Designing a minibinder against a DUF669 protein

The target is a DUF669 domain-containing protein from Bacillota.

Target sequence: MAIDFDKIDRSVDLKGLQADVEDAKKNGGGDFPTIPAGKYEVKLESMEIKGTKADPNRPMLAVSFKILSGEFKNQRLFMNRVLYGTKNDKNMIASAMGFLEKLDSGVPVSFTSYKQFSQLVLDVAEAIDGNLEYAVDYDDSRFNSITVEEIFEVEN

Starting binder sequence: QFYLPTGYPPGTLEYLEALLERFQKALRRGQRQLAELEAAAGGSDSAEVRKERAKLLQVIERSERQIIDARRQIREYLAAAQ

This is the structural model for those sequences.
């Protein structure tokens, strides 16, 4: 059955989504200093499904982490995963699910629809609520890959 | 430097020992906080108490898994150093 894009759009505030995409473009999609590949301690800063720069109607998992120590302290790492309109949407969704599972929020991870998954992503961020820090491996040569390697409870 | 706040490079024994210590501290704190929550609740089971209990149980279970894994990595490191 063909994808009904009008149906996808009916439950979305398109004007609000477009504004969010423009904010993401200004803050996360432009020229930023290159942060080298390596290991970082980070906190989850934001995570949501939003439209891509090229197509605001194409769901993309957009993740921002804040670096907590070292030379690049307070700079942000970005990871974006397009979930729709790719050559292999199922693998992109599965990759996003694996990432969400590694965050260890306690929220069960499932995909039954893009609407459901968009809310799940927000629920995961809410469940973490700034109480976890992560050691991540960042590789900017592989689609800004961020791999969670360790999880720490925030001390104090 | 890209190293974690433990102060040691990954792949060293000192790094693994620092991880273990940090996970053990998290476990002790989680257990203490859970005991305090249960004492303060006095048998109450409001939505807020249930949410906080679930959060603390998650901390405890995570810390327990991390301790087991860190101890395994230390054993493997020491065996490889022979």
């Amino acid at each position: 059955m063909a994808i009904d894009f009008d149906k996808i759009d009916r439950s979305v505030d398109l004007k609000g989504l477009q504004a969010d995409v423009e904010d993401a473009k200004k803050n996360g999609g432009g020229d930023f200093p290159t942060i080298p590949a390596g290991k970082y301690e980070v906190k989850l800063e934001s995570m949501e499904i939003k439209g891509t720069k090229a197509d605001p109607n194409r769901p993309m998992l957009a993740v921002s982490f804040k670096i907590l120590s070292g030379e690049f302290k307070n700079q942000r790492l970005f990871m974006n995963r397009v979930l729709y309109g790719t050559k292999n949407d199922k693998n992109m969704i599965a990759s996003a699910m694996g990432f969400l599972e590694k965050l260890d929020s306690g929220v069960p991870v499932s995909f039954t629809s893009y609407k459901q998954f968009s809310q799940l992503v927000l629920d995961v961020a809410e469940a973490i609520d700034g109480n976890l820090e992560y050691a991540v491996d960042y590789d900017d040569s592989r689609f800004n890959s961020i791999t969670v390697e360790e999880i720490f409870e925030v001390e104090n | 430097q890209f190293y974690l706040p433990t102060g040691y490079p990954p792949g060293t024994l000192e790094y693994l020992e620092a991880l273990l210590e940090r996970f053990q501290k998290a476990l002790r704190r989680g257990q203490r906080q859970l005991a305090e929550l249960e004492a303060a609740a006095g048998g109450s089971d409001s939505a807020e108490v249930r949410k906080e209990r679930a959060k603390l149980l998650q901390v405890i279970e995570r810390s327990e898994r991390q301790i087991i894994d860190a101890r395994r990595q230390i054993r493997e490191y020491l065996a490889a150093a022979q």

All structures and effects described here are computational predictions, assessed at the binding interface rather than measured.

The first mutant is V59E, in the binder's second helix, where valine rests against the target's E153. In predicted binding, the starting sequence has a large advantage and remains the parent. The mutant cannot be placed reliably on the target. A longer, charged side chain probably fits this spot poorly, and this one also sets an acid beside an acid.

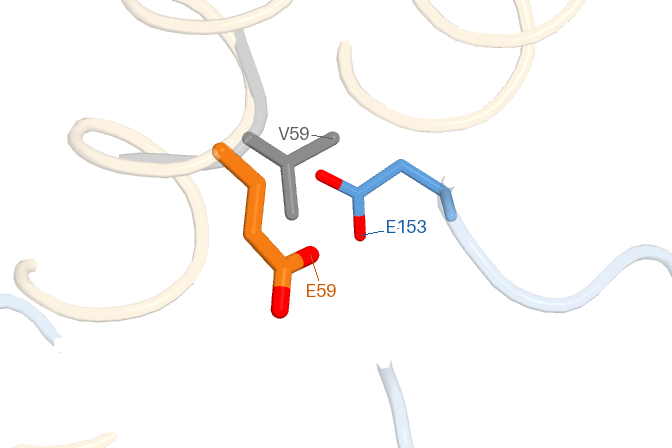
V59E on the parent's pose near target E153, with the old side chain gray, the new one orange and the target's residues blue. Dashes in these pictures mark polar contacts in a single prediction; some don't hold up in repeat predictions, and the text doesn't count them.

P5R/R29K changes a proline in the binder's N-terminal loop that touches target E41, and a first-helix arginine that hydrogen bonds to the backbone of target V154. The pair is predicted to make the binder more potent, and it becomes the parent sequence. R5 forms salt bridges with target E41 and E133, and its backbone hydrogen bonds to E41, while K29 only grazes the target. Arginine offers a positive charge and a backbone NH that proline lacks, a plausible reason, though neither change is tested alone.

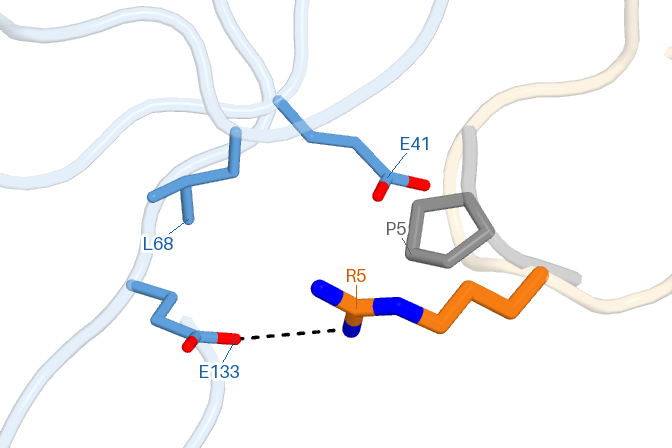
P5R with target E41, L68 and E133.

L4Q/Q82A replaces a loop leucine that brushes target E41 and A135, and the binder's C-terminal residue, which has no lasting contact. After these changes, the modelled binder holds on about as tightly as the parent sequence, which stays. Q4 lies against target S69 and A82 remains free, so one modest contact seems to replace another.

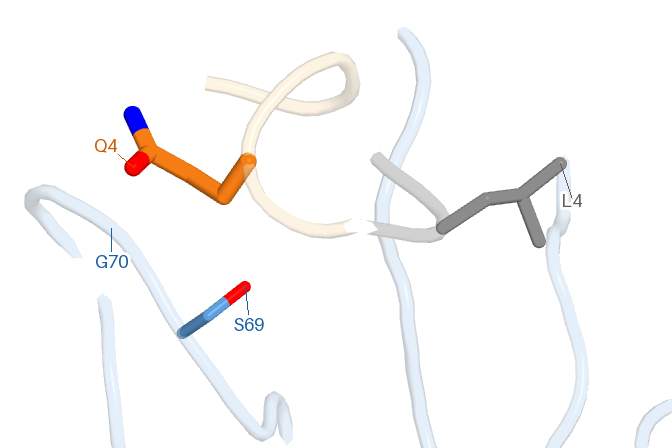
L4Q near target S69 and G70, with the parent overlaid on the mutant's pose.

Q66I removes a second-helix glutamine that hydrogen bonds to the backbone of target I151. The prediction favors the parent sequence by a wide margin. No dependable binding arrangement emerges, possibly because isoleucine's branched, nonpolar side chain cannot supply that hydrogen bond.

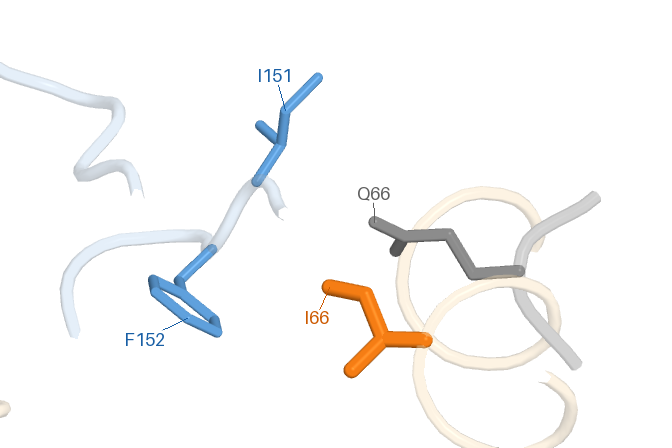
Q66I with target I151 and F152.

L4S returns to the loop leucine in light contact with target E41 and A135. It is expected to leave the binder about equally potent, and is not kept. S4 hydrogen bonds to target E41, and the binder's R22 gains a salt bridge there while loosening its contacts with target E153 and E155. These gains and losses may cancel.

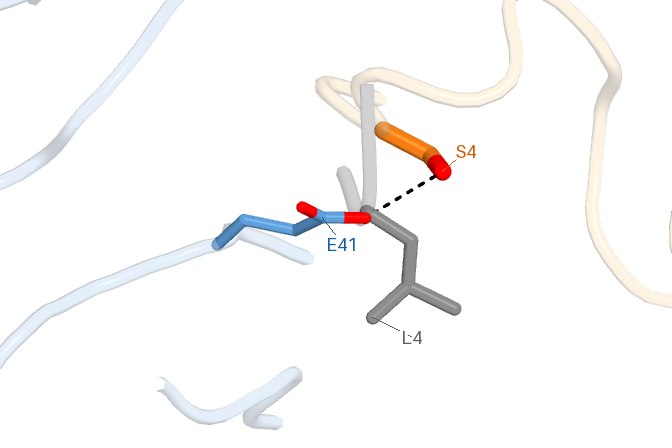
L4S near target E41, with the parent overlaid on the mutant's pose.

R62L changes a second-helix arginine that forms salt bridges with target D104 and E153, hydrogen bonds to the D104 backbone, and leans on L132 and I151. Afterward, the binder is predicted to hold on far more loosely than the parent sequence, so the change is dropped. The mutant has no convincing position on the target. Leucine offers nonpolar bulk, but the site probably needs arginine's reach and charge.

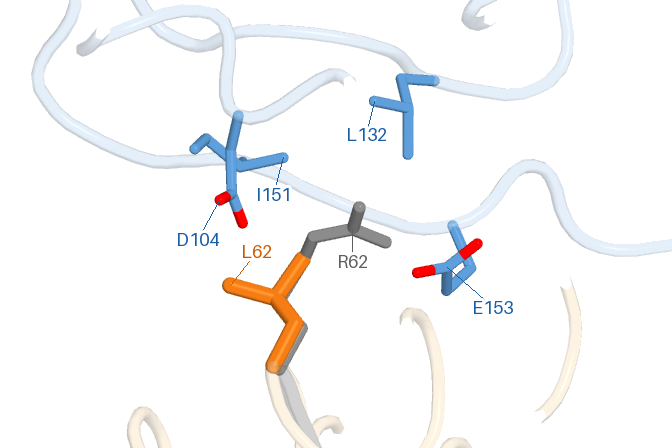
R62L on the parent's pose, with target D104, L132, I151 and E153.

L4I/R22M/F23L alters the loop leucine and two first-helix residues. Both R22 and F23 touch target F152, and R22 also pairs with target E155 and hydrogen bonds to the E153 backbone. The computed advantage goes heavily to the parent sequence. The mutant's placement is too uncertain to show contacts. Losing R22's polar interactions is a reasonable suspect, but the three effects cannot be separated.

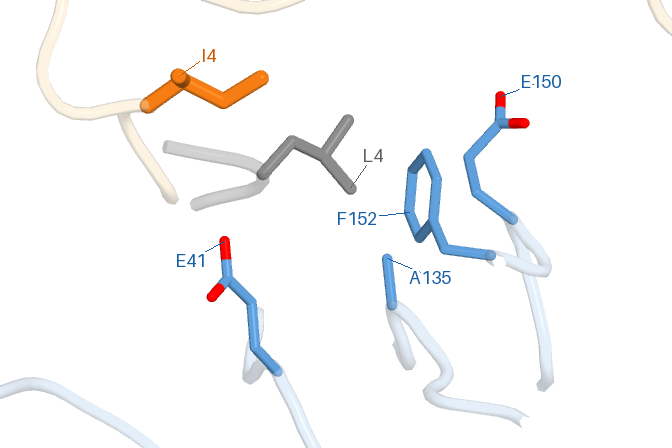
L4I on the parent's pose, with target E41, A135, E150 and F152.

L4R/A26L/K55D changes three residues with only glancing contacts: L4 in the loop with target E41 and A135, A26 in the first helix with target E153, and K55 in the second with target N131. The set is predicted to render the binder far less potent and is discarded. No trustworthy complex is available to explain why. L26 might crowd the interface, or D55 might be repelled by the acidic target surface.

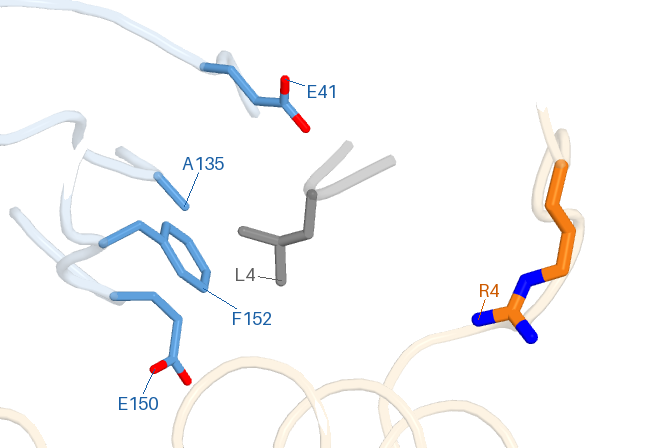
L4R on the parent's pose, with target E41, A135, E150 and F152.

R22Y/K29L replaces two first-helix residues, the arginine that engages target F152, E153 and E155, and the lysine that skims target V154 and N156. The modelled grip is much looser than that of the parent sequence, which stays. The mutant finds no clear docking position. Both mutants lacking R22 fare badly, suggesting that its charge matters, although each carries other changes.

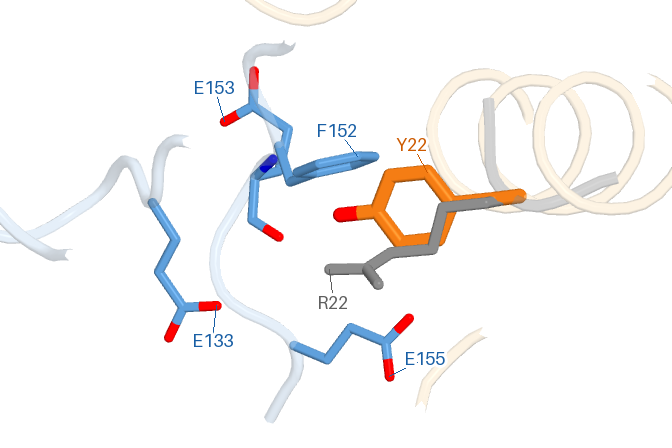
R22Y on the parent's pose, with target E133, F152, E153 and E155.

Q73R changes a second-helix glutamine that has no consistent contact with the target. In predicted binding, the advantage goes to the mutant, which becomes the parent sequence. R73 forms a salt bridge with target E150, and the binder's Y15 gains a hydrogen bond to the same residue. Engaging this acid with a long, positive side chain apparently outweighs the contacts lost at binder R22, Q58 and R62.

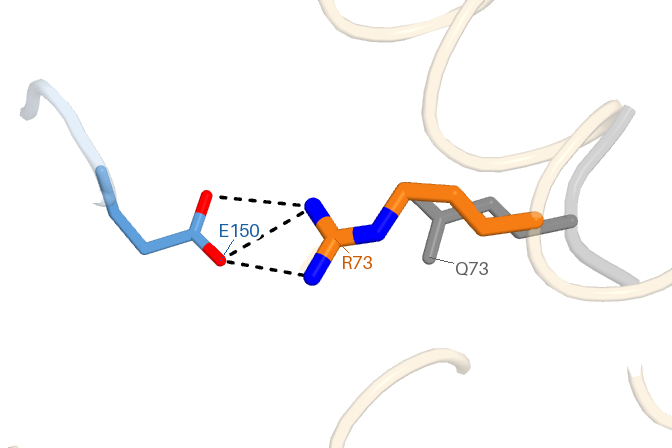
Q73R with target E150.

R5M/Y15F/R73D changes the loop arginine paired with target E41 and E133, along with the tyrosine and arginine that bond to target E150. The binder is expected to be less potent, so the parent sequence stays. M5 keeps contact with target E41 and E133 and reaches F152, but cannot form salt bridges, while F15 and D73 let go of the target. Lost charge pairing and the missing tyrosine hydroxyl may all contribute.

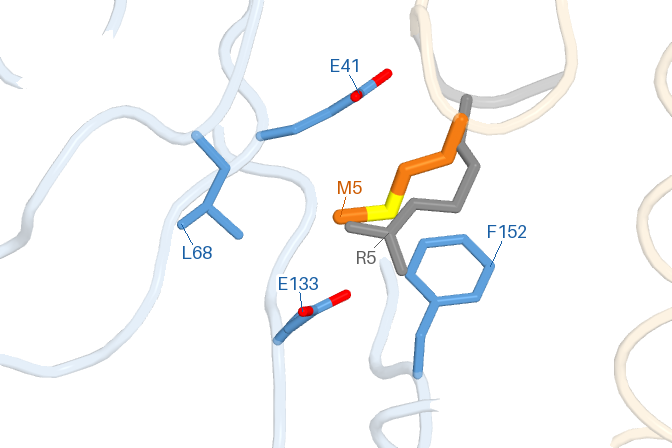
R5M with target E41, L68, E133 and F152.

L4K/F23V/V59H replaces three nonpolar residues. L4 now lies along target K39, Y40 and E41, F23 meets target F152, and V59 meets target E153. After these changes, the binder is predicted to hold on more loosely, and they are not kept. K4 hydrogen bonds through its backbone to target E41, H59 hydrogen bonds to target E153, and V23 loses contact. The new polar bonds may not repay the lost nonpolar packing.

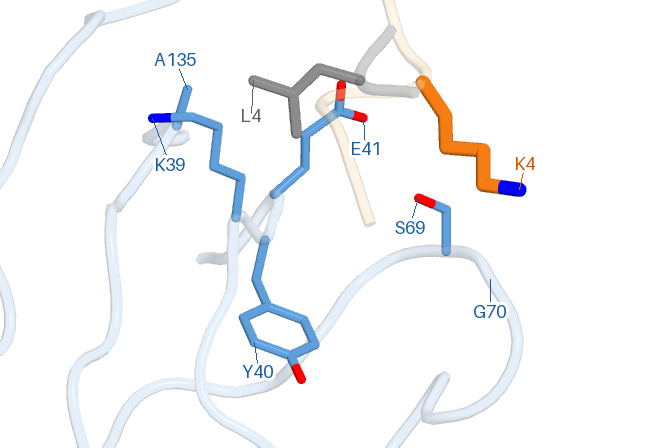
L4K with target K39, Y40, E41, S69, G70 and A135.

R5K/R62M swaps the loop arginine that pairs with target E41 and E133 and the helix arginine that pairs with target D104 and E153. The computed comparison strongly favors the parent sequence, and the mutant's position on the target is unresolved. Lysine preserves a positive charge and methionine does not, so R62M is the likelier cause, in line with R62L.

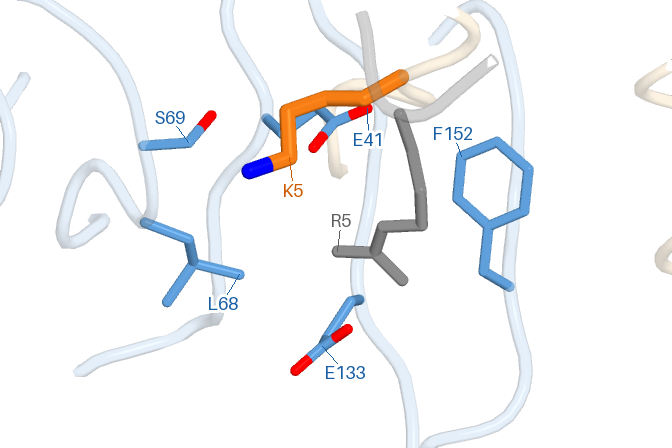
R5K on the parent's pose, with target E41, L68, S69, E133 and F152.

F23M/K25R/Q58R spans both helices. F23 touches target F152, K25 pairs with target E155, and Q58 hydrogen bonds to the backbone of target S105. The combination is predicted to make the binder more potent and becomes the parent sequence. M23 only brushes target E150 and I151, R25 keeps the salt bridge, and R58 bonds to the backbone of target D104. Farther away, binder Q1 and Y3 gain backbone-to-backbone hydrogen bonds with target K39, while R5 and R22 lose their respective salt bridges to target E41 and E155. The strand-like pairing may help, but the contacts do not single out a responsible change.

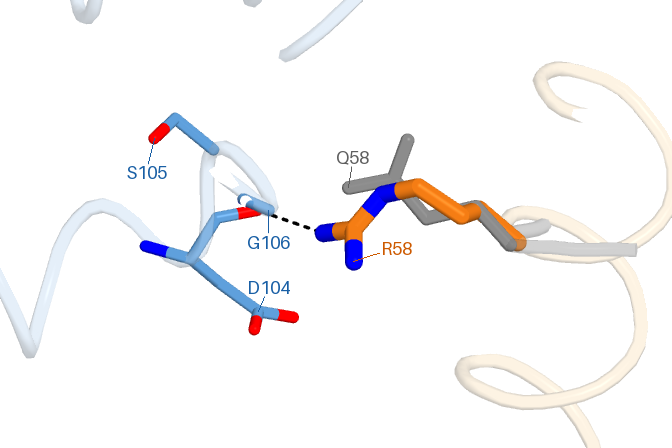
Q58R with target D104, S105 and G106.

F2W/M23F/R62W changes the loop phenylalanine against target K39, the methionine near target E150 and I151, and the arginine bridging target D104 and E153. The binder's predicted hold is far weaker than that of the parent sequence, which stays. No reliable complex emerges. Phenylalanine at 23 is tolerated in earlier parents, so suspicion falls mainly on losing R62, though W2 could contribute.

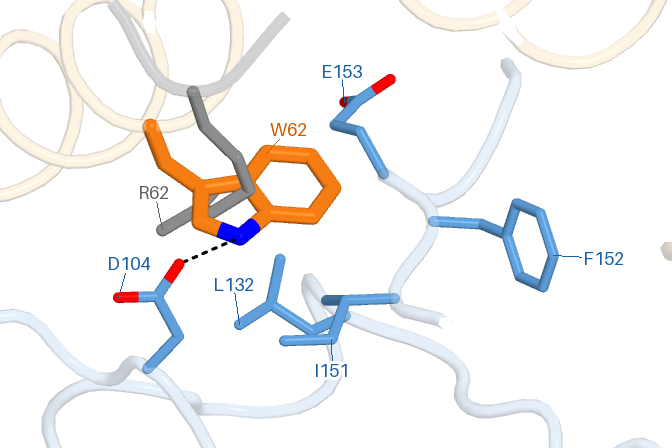
R62W with target D104, L132, I151, F152 and E153.

L4Y/R5Q/V59K replaces the leucine along target K39, Y40 and E41, the arginine that contacts target E41 and L68 and pairs with E133, and the valine against target E153. The parent sequence keeps a large advantage in predicted binding. Y4 shifts to target S69, Q5 hydrogen bonds to target E133, and K59 forms a salt bridge with target E153. Binder Q1 and Y3 also lose their backbone pairing with target K39. The new salt bridge seems unable to offset the disturbed loop, and lysine may itself fit less well than valine.

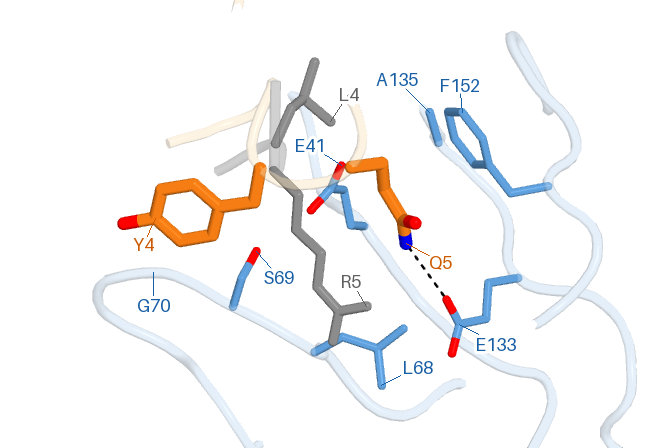
R5Q and L4Y with target E41, L68, S69, G70, E133, A135 and F152.

The best design of the series carries P5R/F23M/K25R/R29K/Q58R/Q73R. It ranks far above the start in predicted binding, and its interface is modelled with confidence.

Final binder sequence: QFYLRTGYPPGTLEYLEALLERMQRALRKGQRQLAELEAAAGGSDSAEVRKERAKLLRVIERSERQIIDARRRIREYLAAAQ

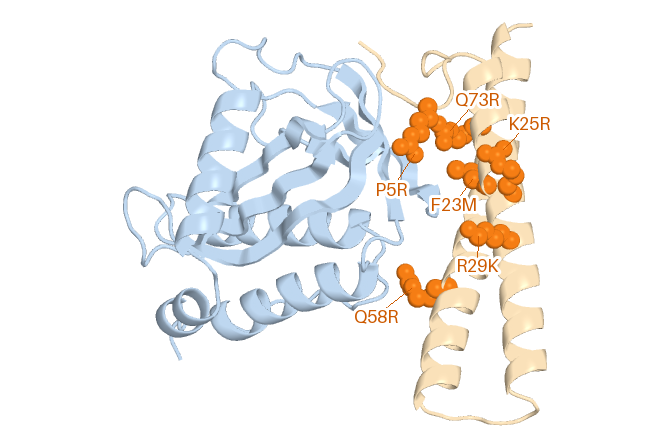
The final complex, with the target pale blue, the binder pale orange and the side chains that differ from the start as orange spheres.

The predictions favor a binder that meets this target's acidic residues with arginines. The clearest cases, each tested by a single change, are R62 against target D104 and E153, and R73 against target E150. Combined changes also support R5 and R22 near target E41 and E133. R25 and R65 add salt bridges to target E155 and D104, though their individual worth is untested.

Between the charges, the models prefer a compact, nonpolar valine at binder position 59 and a glutamine at 66 that can hydrogen bond to the target's I151 backbone. They also appear to favor an N-terminal loop that pairs with the backbone of target K39. Binder position 4 tolerates serine or glutamine, at least before that pairing forms, and position 23 need not be aromatic. The changes to avoid are replacing R62, Q66 or probably R22 with hydrophobic residues, and adding acids that face the target's own.